The starting design is an 89-residue helical minibinder, modelled against a DUF1827 family protein from Lactobacillaceae. Its first helix lies along a target helix and the neighbouring strands, its sixth rests on the strands further along the target chain, and its fifth adds polar contacts.

Target sequence: MRLINVTNSFRNLVSQQLSGTDARLVKVFSLGQTTVVYTEAPSHIELLFTNERRNIQRAEIAFTLERLLQKDIGDVSPIMGHHLAEVTVPKLERQAE

Starting binder: SEIQKDILTIALFLRNFGRSDPEGVRELLDILERAVESGFDPEALISSLPEELLEKLEKNPNFRQFLRAAKRRPEELRDIVEFFKRRYQ

Here is the predicted structure of the unmutated complex.
């Protein structure tokens, strides 16, 4: 499983959506056909996964958490739906450890 | 793809609005759920919104892009609304 760069128009779209919010864009990338948006807000980190063709696999979430955050999927509670998944990681919890 | 971009447009708008106004997004999601069942029409949606909620939405520069993406993707909008209704219960 590999992180793949997205196109500039894709990154610009995401940046525009975040403009004027309290979150900053850290990274936008793909895992195959799954797009991942990694944002940082004041109290937490958010990962948003999207895939137009299928549901998000837990392996995609686990890979991202391990590679980018050094976090085990067992320590988070992903919200899973059709074509979407979201993971929220509190910053204070990481610091307390 | 253009479908993936529309999904992100819809999802990021709702996430961002919900972060700033959790009560407002709950109300919007209920209205969107009904609008999608009727074949989603942006003009009808705007007419059905409470005035205070509409004012907040129209101040957001991404609101028009959200409406266009939602009009293009009614099935994806339904799935995204269901997702966020669980998020903001």
């Amino acid at each position: 499983m590999r992180l793949i760069n997205v196109t500039n128009s894709f990154r610009n779209l995401v940046s525009q959506q975040l403009s004027g919010t309290d979150a900053r864009l850290v990274k936008v990338f793909s895992l195959g056909q799954t797009t991942v948006v990694y944002t940082e807000a004041p109290s937490h980190i958010e990962l948003l996964f999207t895939n137009e063709r299928r549901n998000i696999q837990r392996a995609e979430i686990a890979f991202t958490l391990e590679r980018l955050l050094q976090k085990d999927i067992g320590d988070v509670s992903p919200i899973m739906g059709h074509h979407l998944a979201e993971v929220t990681v509190p910053k204070l919890e990481r610091q307390a450890e | 793809s253009e479908i993936q971009k529309d999904i992100l447009t819809i999802a990021l708008f709702l996430r961002n609005f919900g972060r700033s106004d959790p009560e407002g997004v709950r109300e919007l999601l209920d209205i969107l759920e009904r609008a999608v069942e009727s074949g989603f029409d942006p003009e009808a949606l705007i007419s059905s919104l409470p005035e205070e909620l509409l004012e907040k939405l129209e101040k957001n520069p991404n609101f028009r892009q959200f409406l266009r993406a939602a009009k293009r993707r009614p099935e994806e909008l339904r799935d995204i609304v269901e997702f966020f209704k669980r998020r903001y219960q």

Every structure and outcome here is computed, with effects on binding judged from predicted complexes rather than measured. Each design mutates the parent, the best design so far. Mutations are always in the binder, and target residues are identified as such.

## Design 1: I7S, Q65H, R86N

Together, I7S, Q65H and R86N rank about level with the parent, which stays. The small Ser7 gives up Ile7's packing against target Thr50 and Glu52, and Asn86 loses Arg86's hydrogen bond to the target's Met80 backbone. Position 65 switches its hydrogen bond from target Gln17 to Gln16. The contacts don't explain why the losses cost so little.

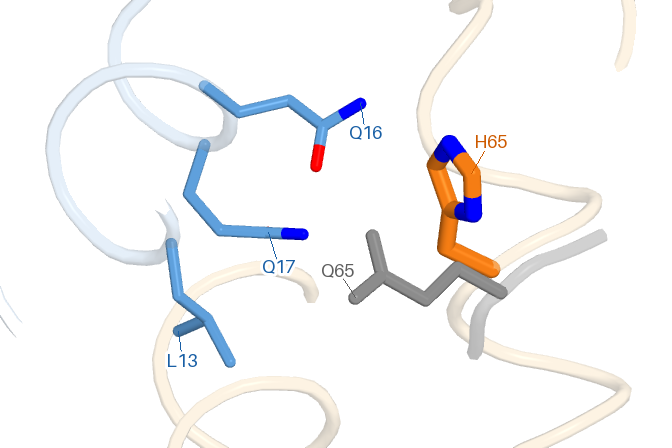
Q65H beside target Leu13, Gln16 and Gln17, with the old side chain gray, the new one orange and target residues blue. Each close-up shows one of several predicted models, with close polar atoms joined by dashes; the text counts only contacts that most of the models share.

## Design 2: K5R, Q65M, D79E

K5R, Q65M and D79E are predicted to be harmless, and are not kept. Arg5 still lies against target Phe10 and Leu13 but loses the hydrogen bond to Ser9. Met65 cannot replace glutamine's bond to target Gln17, while the longer Glu79 gains one to target His83. These exchanges may cancel out.

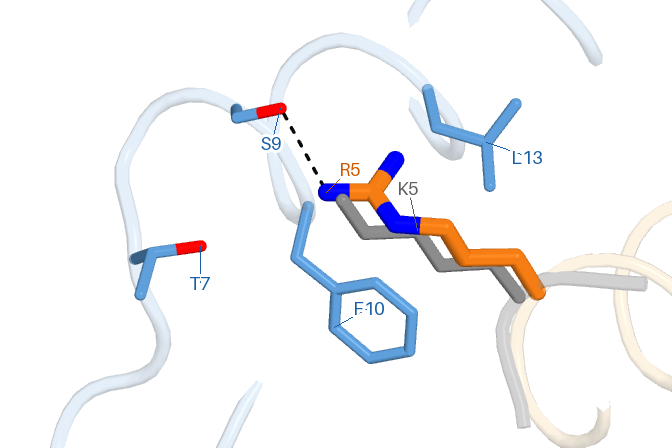
K5R with target Thr7, Ser9, Phe10 and Leu13.

## Design 3: K5R, L12E, R19N

Combining K5R with L12E and R19N leaves the ranking about the same, so the parent stays. This time Arg5 keeps all of lysine's contacts. Glu12 still meets target Val14 and Gln17 but loses Leu48. Asn19 replaces salt bridges to target Asp22 and Glu46 with a hydrogen bond to Glu46, suggesting that position 19 can do without a charge.

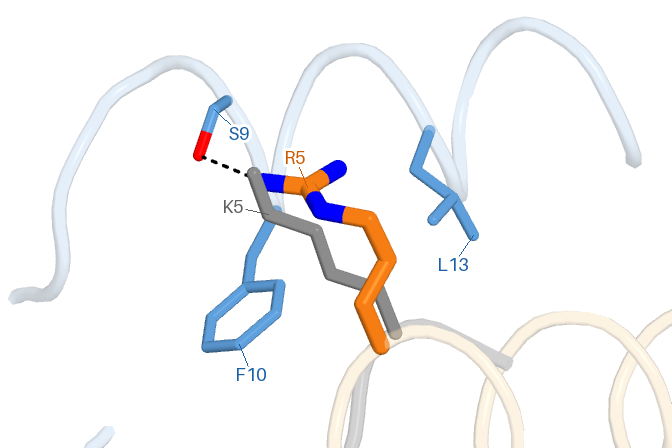
K5R against target Ser9, Phe10 and Leu13.

## Design 4: F13I

F13I makes no appreciable difference and is set aside. Phenylalanine and isoleucine both only graze target Gln17, so the ring probably contributes little to the interface.

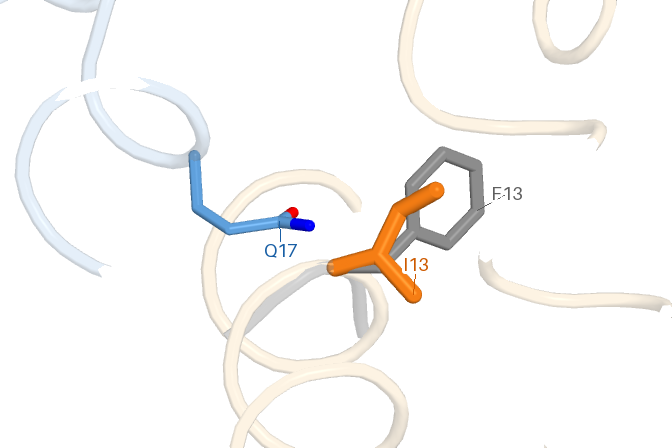
F13I near target Gln17.

## Design 5: R15F, N62Q

The pair R15F and N62Q ranks worse and is dropped. Arg15 hydrogen-bonds to target Thr39 and forms a salt bridge with Glu46. Phe15 can do neither, and sets a nonpolar ring against the target's acidic Glu46 and Glu86. Gln62 trades a bond to the target's Gln16 backbone for one to Gln17. Losing arginine seems the likelier cause, though neither mutation is tested alone.

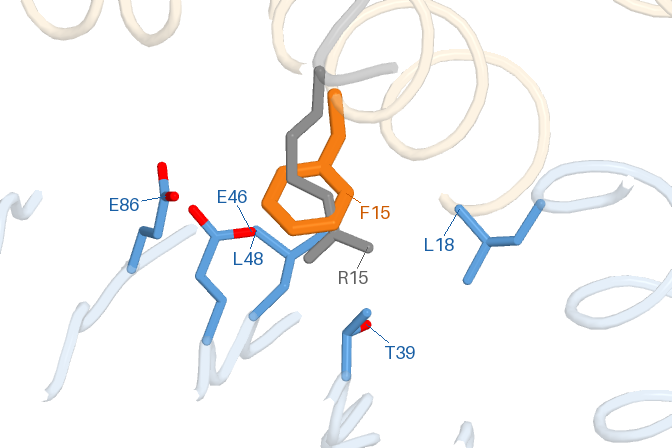
R15F among target Leu18, Thr39, Glu46, Leu48 and Glu86.

## Design 6: L8I

L8I ranks better, and this design becomes the parent. Leu8 touches target Phe10 and Thr50, whereas Ile8 sits against Phe10 and Leu13, both on the target helix. Isoleucine is similarly hydrophobic but branches closer to the backbone, a shape that may fit this nonpolar patch more snugly.

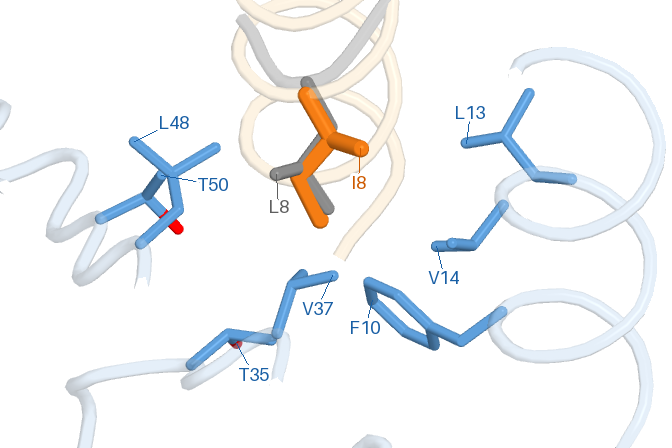
L8I with nearby target residues including Phe10, Leu13, Val37 and Thr50.

## Design 7: R15P, I80V

With R15P and I80V, the design ranks far worse and is discarded. Pro15 makes no lasting target contact, forfeiting arginine's bonds to target Thr39 and Glu46. Proline also lacks a backbone amide hydrogen and may disrupt the first helix. Val80 preserves isoleucine's contact with target Leu84, so suspicion falls mainly on position 15.

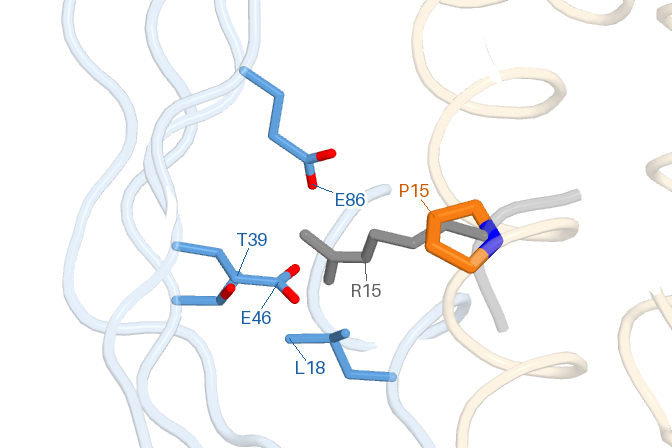
R15P facing target Leu18, Thr39, Glu46 and Glu86.

## Design 8: E76D, F83Y

E76D plus F83Y is predicted to be harmful, and the parent stands. The shorter Asp76 loses contact with target His83. Tyr83 keeps most of phenylalanine's packing, losing target Ala85 but adding a hydrogen bond to Glu86. Its hydroxyl may fit poorly despite that bond, or the loss at position 76 may matter; this design cannot separate them.

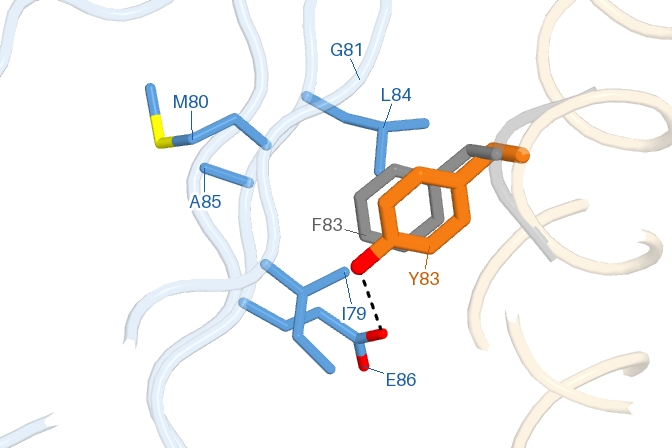
F83Y over target Ile79, Met80, Gly81, Leu84, Ala85 and Glu86.

## Design 9: I3V, D79H

I3V and D79H are predicted to be helpful as a pair, and both carry forward. Val3 touches target Glu52 just as isoleucine does. His79 stays against target His82 while giving up aspartate's contacts with His83. A ring may suit the neighbouring histidine, but the contacts offer no clear explanation.

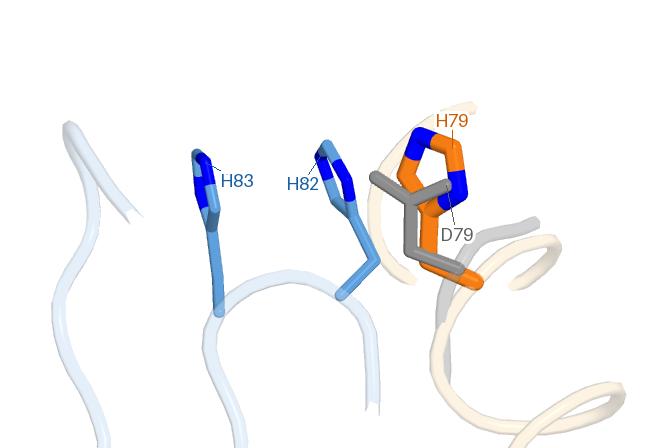
D79H next to target His82 and His83.

## Design 10: K5Q, R19K, F83A

The combination of K5Q, R19K and F83A ranks far worse and goes no further. Phe83 spreads across target Ile79 to Gly81 and Leu84 to Glu86, a surface that alanine's methyl group hardly reaches. Gln5 loses target Ser9, and Lys19 keeps the salt bridge to target Glu46 but not Asp22. Since positions 5 and 19 tolerate other changes, the missing ring is the likeliest cause.

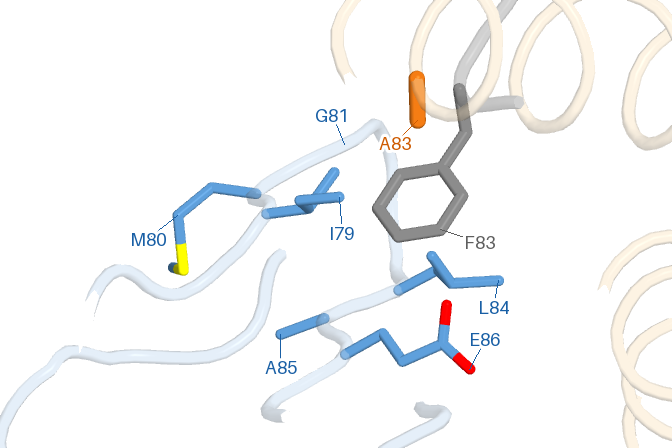
F83A with target Ile79 to Gly81 and Leu84 to Glu86.

## Design 11: Q65S

Q65S comes out as harmless, leaving the parent in place. Serine's hydroxyl takes over glutamine's hydrogen bond to target Gln17, so side-chain length seems unimportant here.

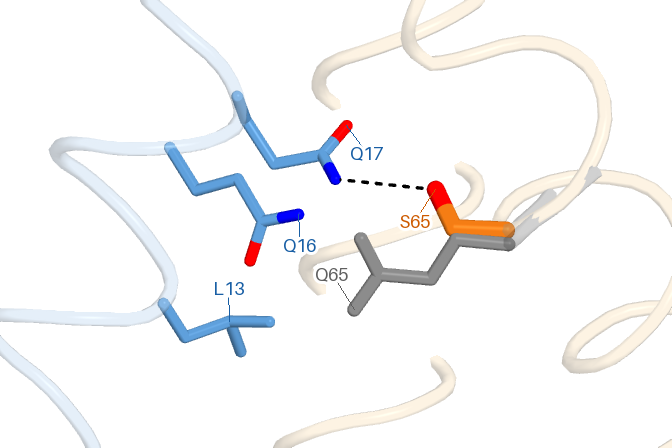
Q65S beside target Leu13, Gln16 and Gln17.

## Design 12: R19Q, R86L, R87K

R19Q, R86L and R87K give a design that ranks better and takes over as parent. Gln19 hydrogen-bonds to target Glu46 in place of arginine's salt bridges. Leu86 loses the bond to the target's Met80 backbone and only brushes that area. Lys87 keeps the salt bridge to target Glu86 and the contact with Ile79, but lets go of Glu46.

The gain comes despite lost polar contacts. Perhaps it eases crowding of positive charge around target Glu46, which binder Arg15 already serves, but no single mutation can be credited.

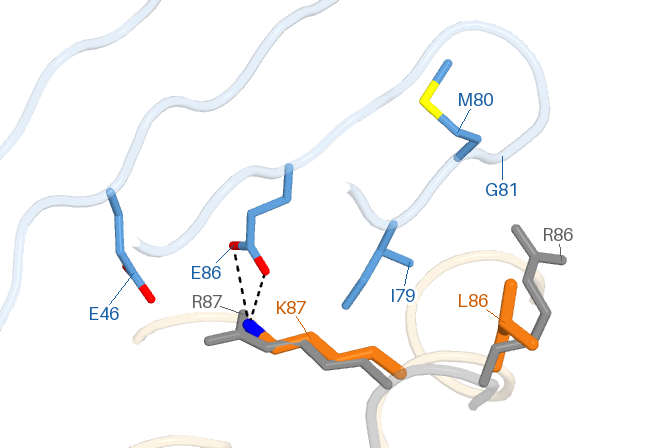
R87K and R86L near target Glu46, Ile79, Met80, Gly81 and Glu86.

## Design 13: Q4D

Q4D is predicted to be harmful and is not adopted. Gln4 hydrogen-bonds to target Thr35 and rests against Phe10 and Glu52. The shorter Asp4 bonds to the target's Glu52 backbone instead, placing its negative charge near that residue's own. Repulsion and the lost bond are both plausible causes.

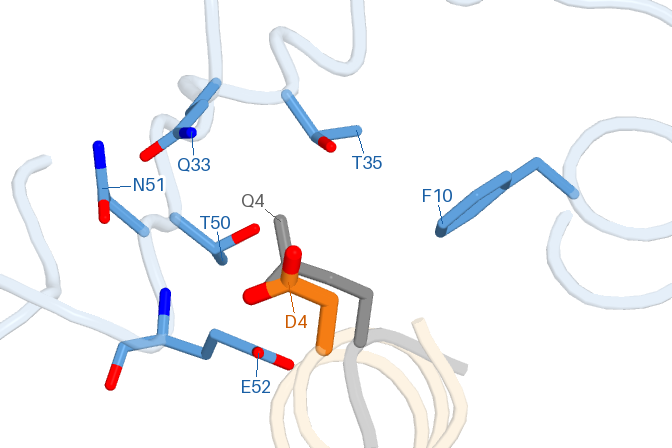
Q4D among target residues including Phe10, Thr35, Thr50 and Glu52.

## Design 14: Q65N

With Q65N the ranking hardly moves, and the parent remains. Gln65 hydrogen-bonds to target Gln16 and Gln17 in this parent, while the shorter Asn65 only skims Gln16. Those bonds appear dispensable, perhaps because water can replace them.

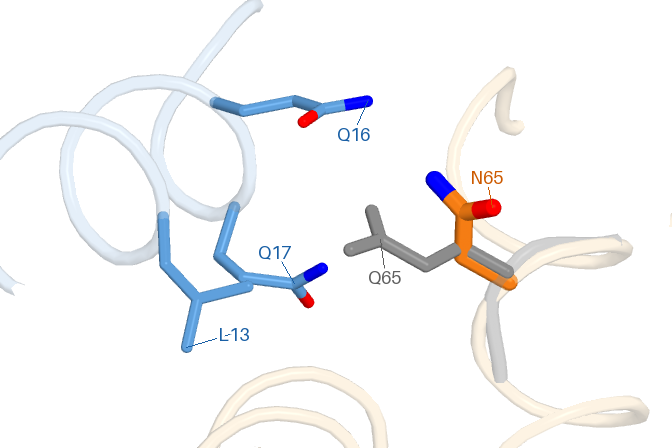
Q65N alongside target Leu13, Gln16 and Gln17.

## Design 15: K5Y

K5Y ranks about even with the parent and is not retained. Tyr5 leaves target Ser9, keeps Phe10 and Leu13, reaches Val14, and hydrogen-bonds to Gln17 and the Leu13 backbone. Meanwhile binder Gln4, Ile8 and Leu12 lose some of their original contacts on that helix, so the ring may mostly redistribute the packing.

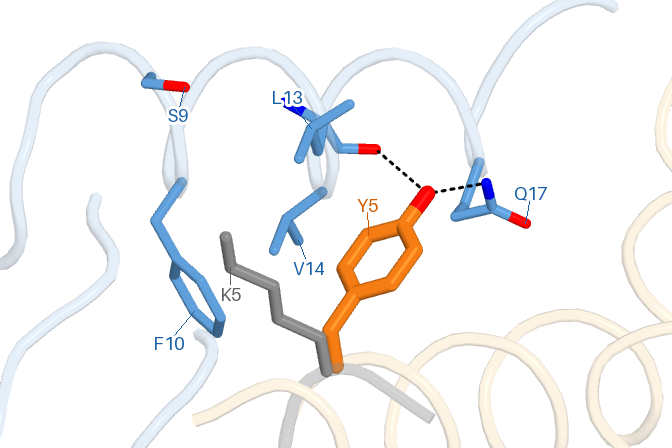
K5Y along target Ser9, Phe10, Leu13, Val14 and Gln17.

## Design 16: I8W, I80W, K87N

Introducing I8W, I80W and K87N makes the design rank far worse, and it is rejected. The binder cannot be placed reliably, so its new contacts are unknown. In the parent, Ile8 fits against target Phe10, Leu13 and Val37, and binder Ile80 against target Leu84. Tryptophan may be too bulky for either spot, and the neutral Asn87 cannot keep lysine's salt bridge to target Glu86.

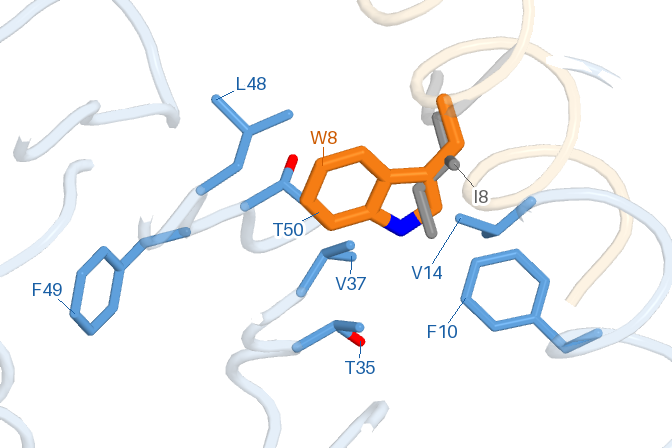
I8W with target residues including Phe10, Val14, Val37 and Leu48.

## The resulting binder

Design 12 is the best overall, carrying I3V, L8I, R19Q, D79H, R86L and R87K. It ranks far better than the start, and its interface is predicted with confidence.

Final binder: SEVQKDIITIALFLRNFGQSDPEGVRELLDILERAVESGFDPEALISSLPEELLEKLEKNPNFRQFLRAAKRRPEELRHIVEFFKLKYQ

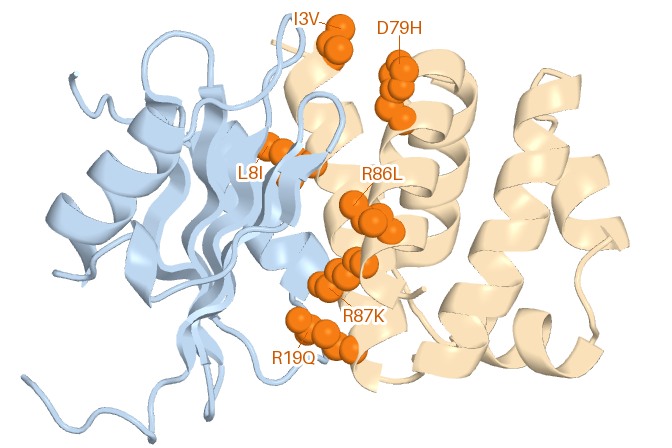
The final complex, with the target pale blue, the binder pale orange and side chains that differ from the start as orange spheres.

On the binder's first helix, the predictions favor isoleucine over leucine at position 8, against target Phe10 and Leu13, and a neutral glutamine at position 4, bonding to target Thr35. Single mutations support both preferences. Combined mutations point to arginine at position 15 for target Thr39 and Glu46, and to phenylalanine at position 83 to cover the target's strands.

The favored combinations also include Val3, His79, Leu86, a neutral hydrogen-bonding Gln19, and Lys87 paired with target Glu86. Binder positions 5, 13 and 65 tolerate substitution. The predictions argue against an acid at position 4 beside target Glu52 and, less directly, against phenylalanine or proline at 15, alanine or tyrosine at 83, and bulky tryptophans at 8 and 80.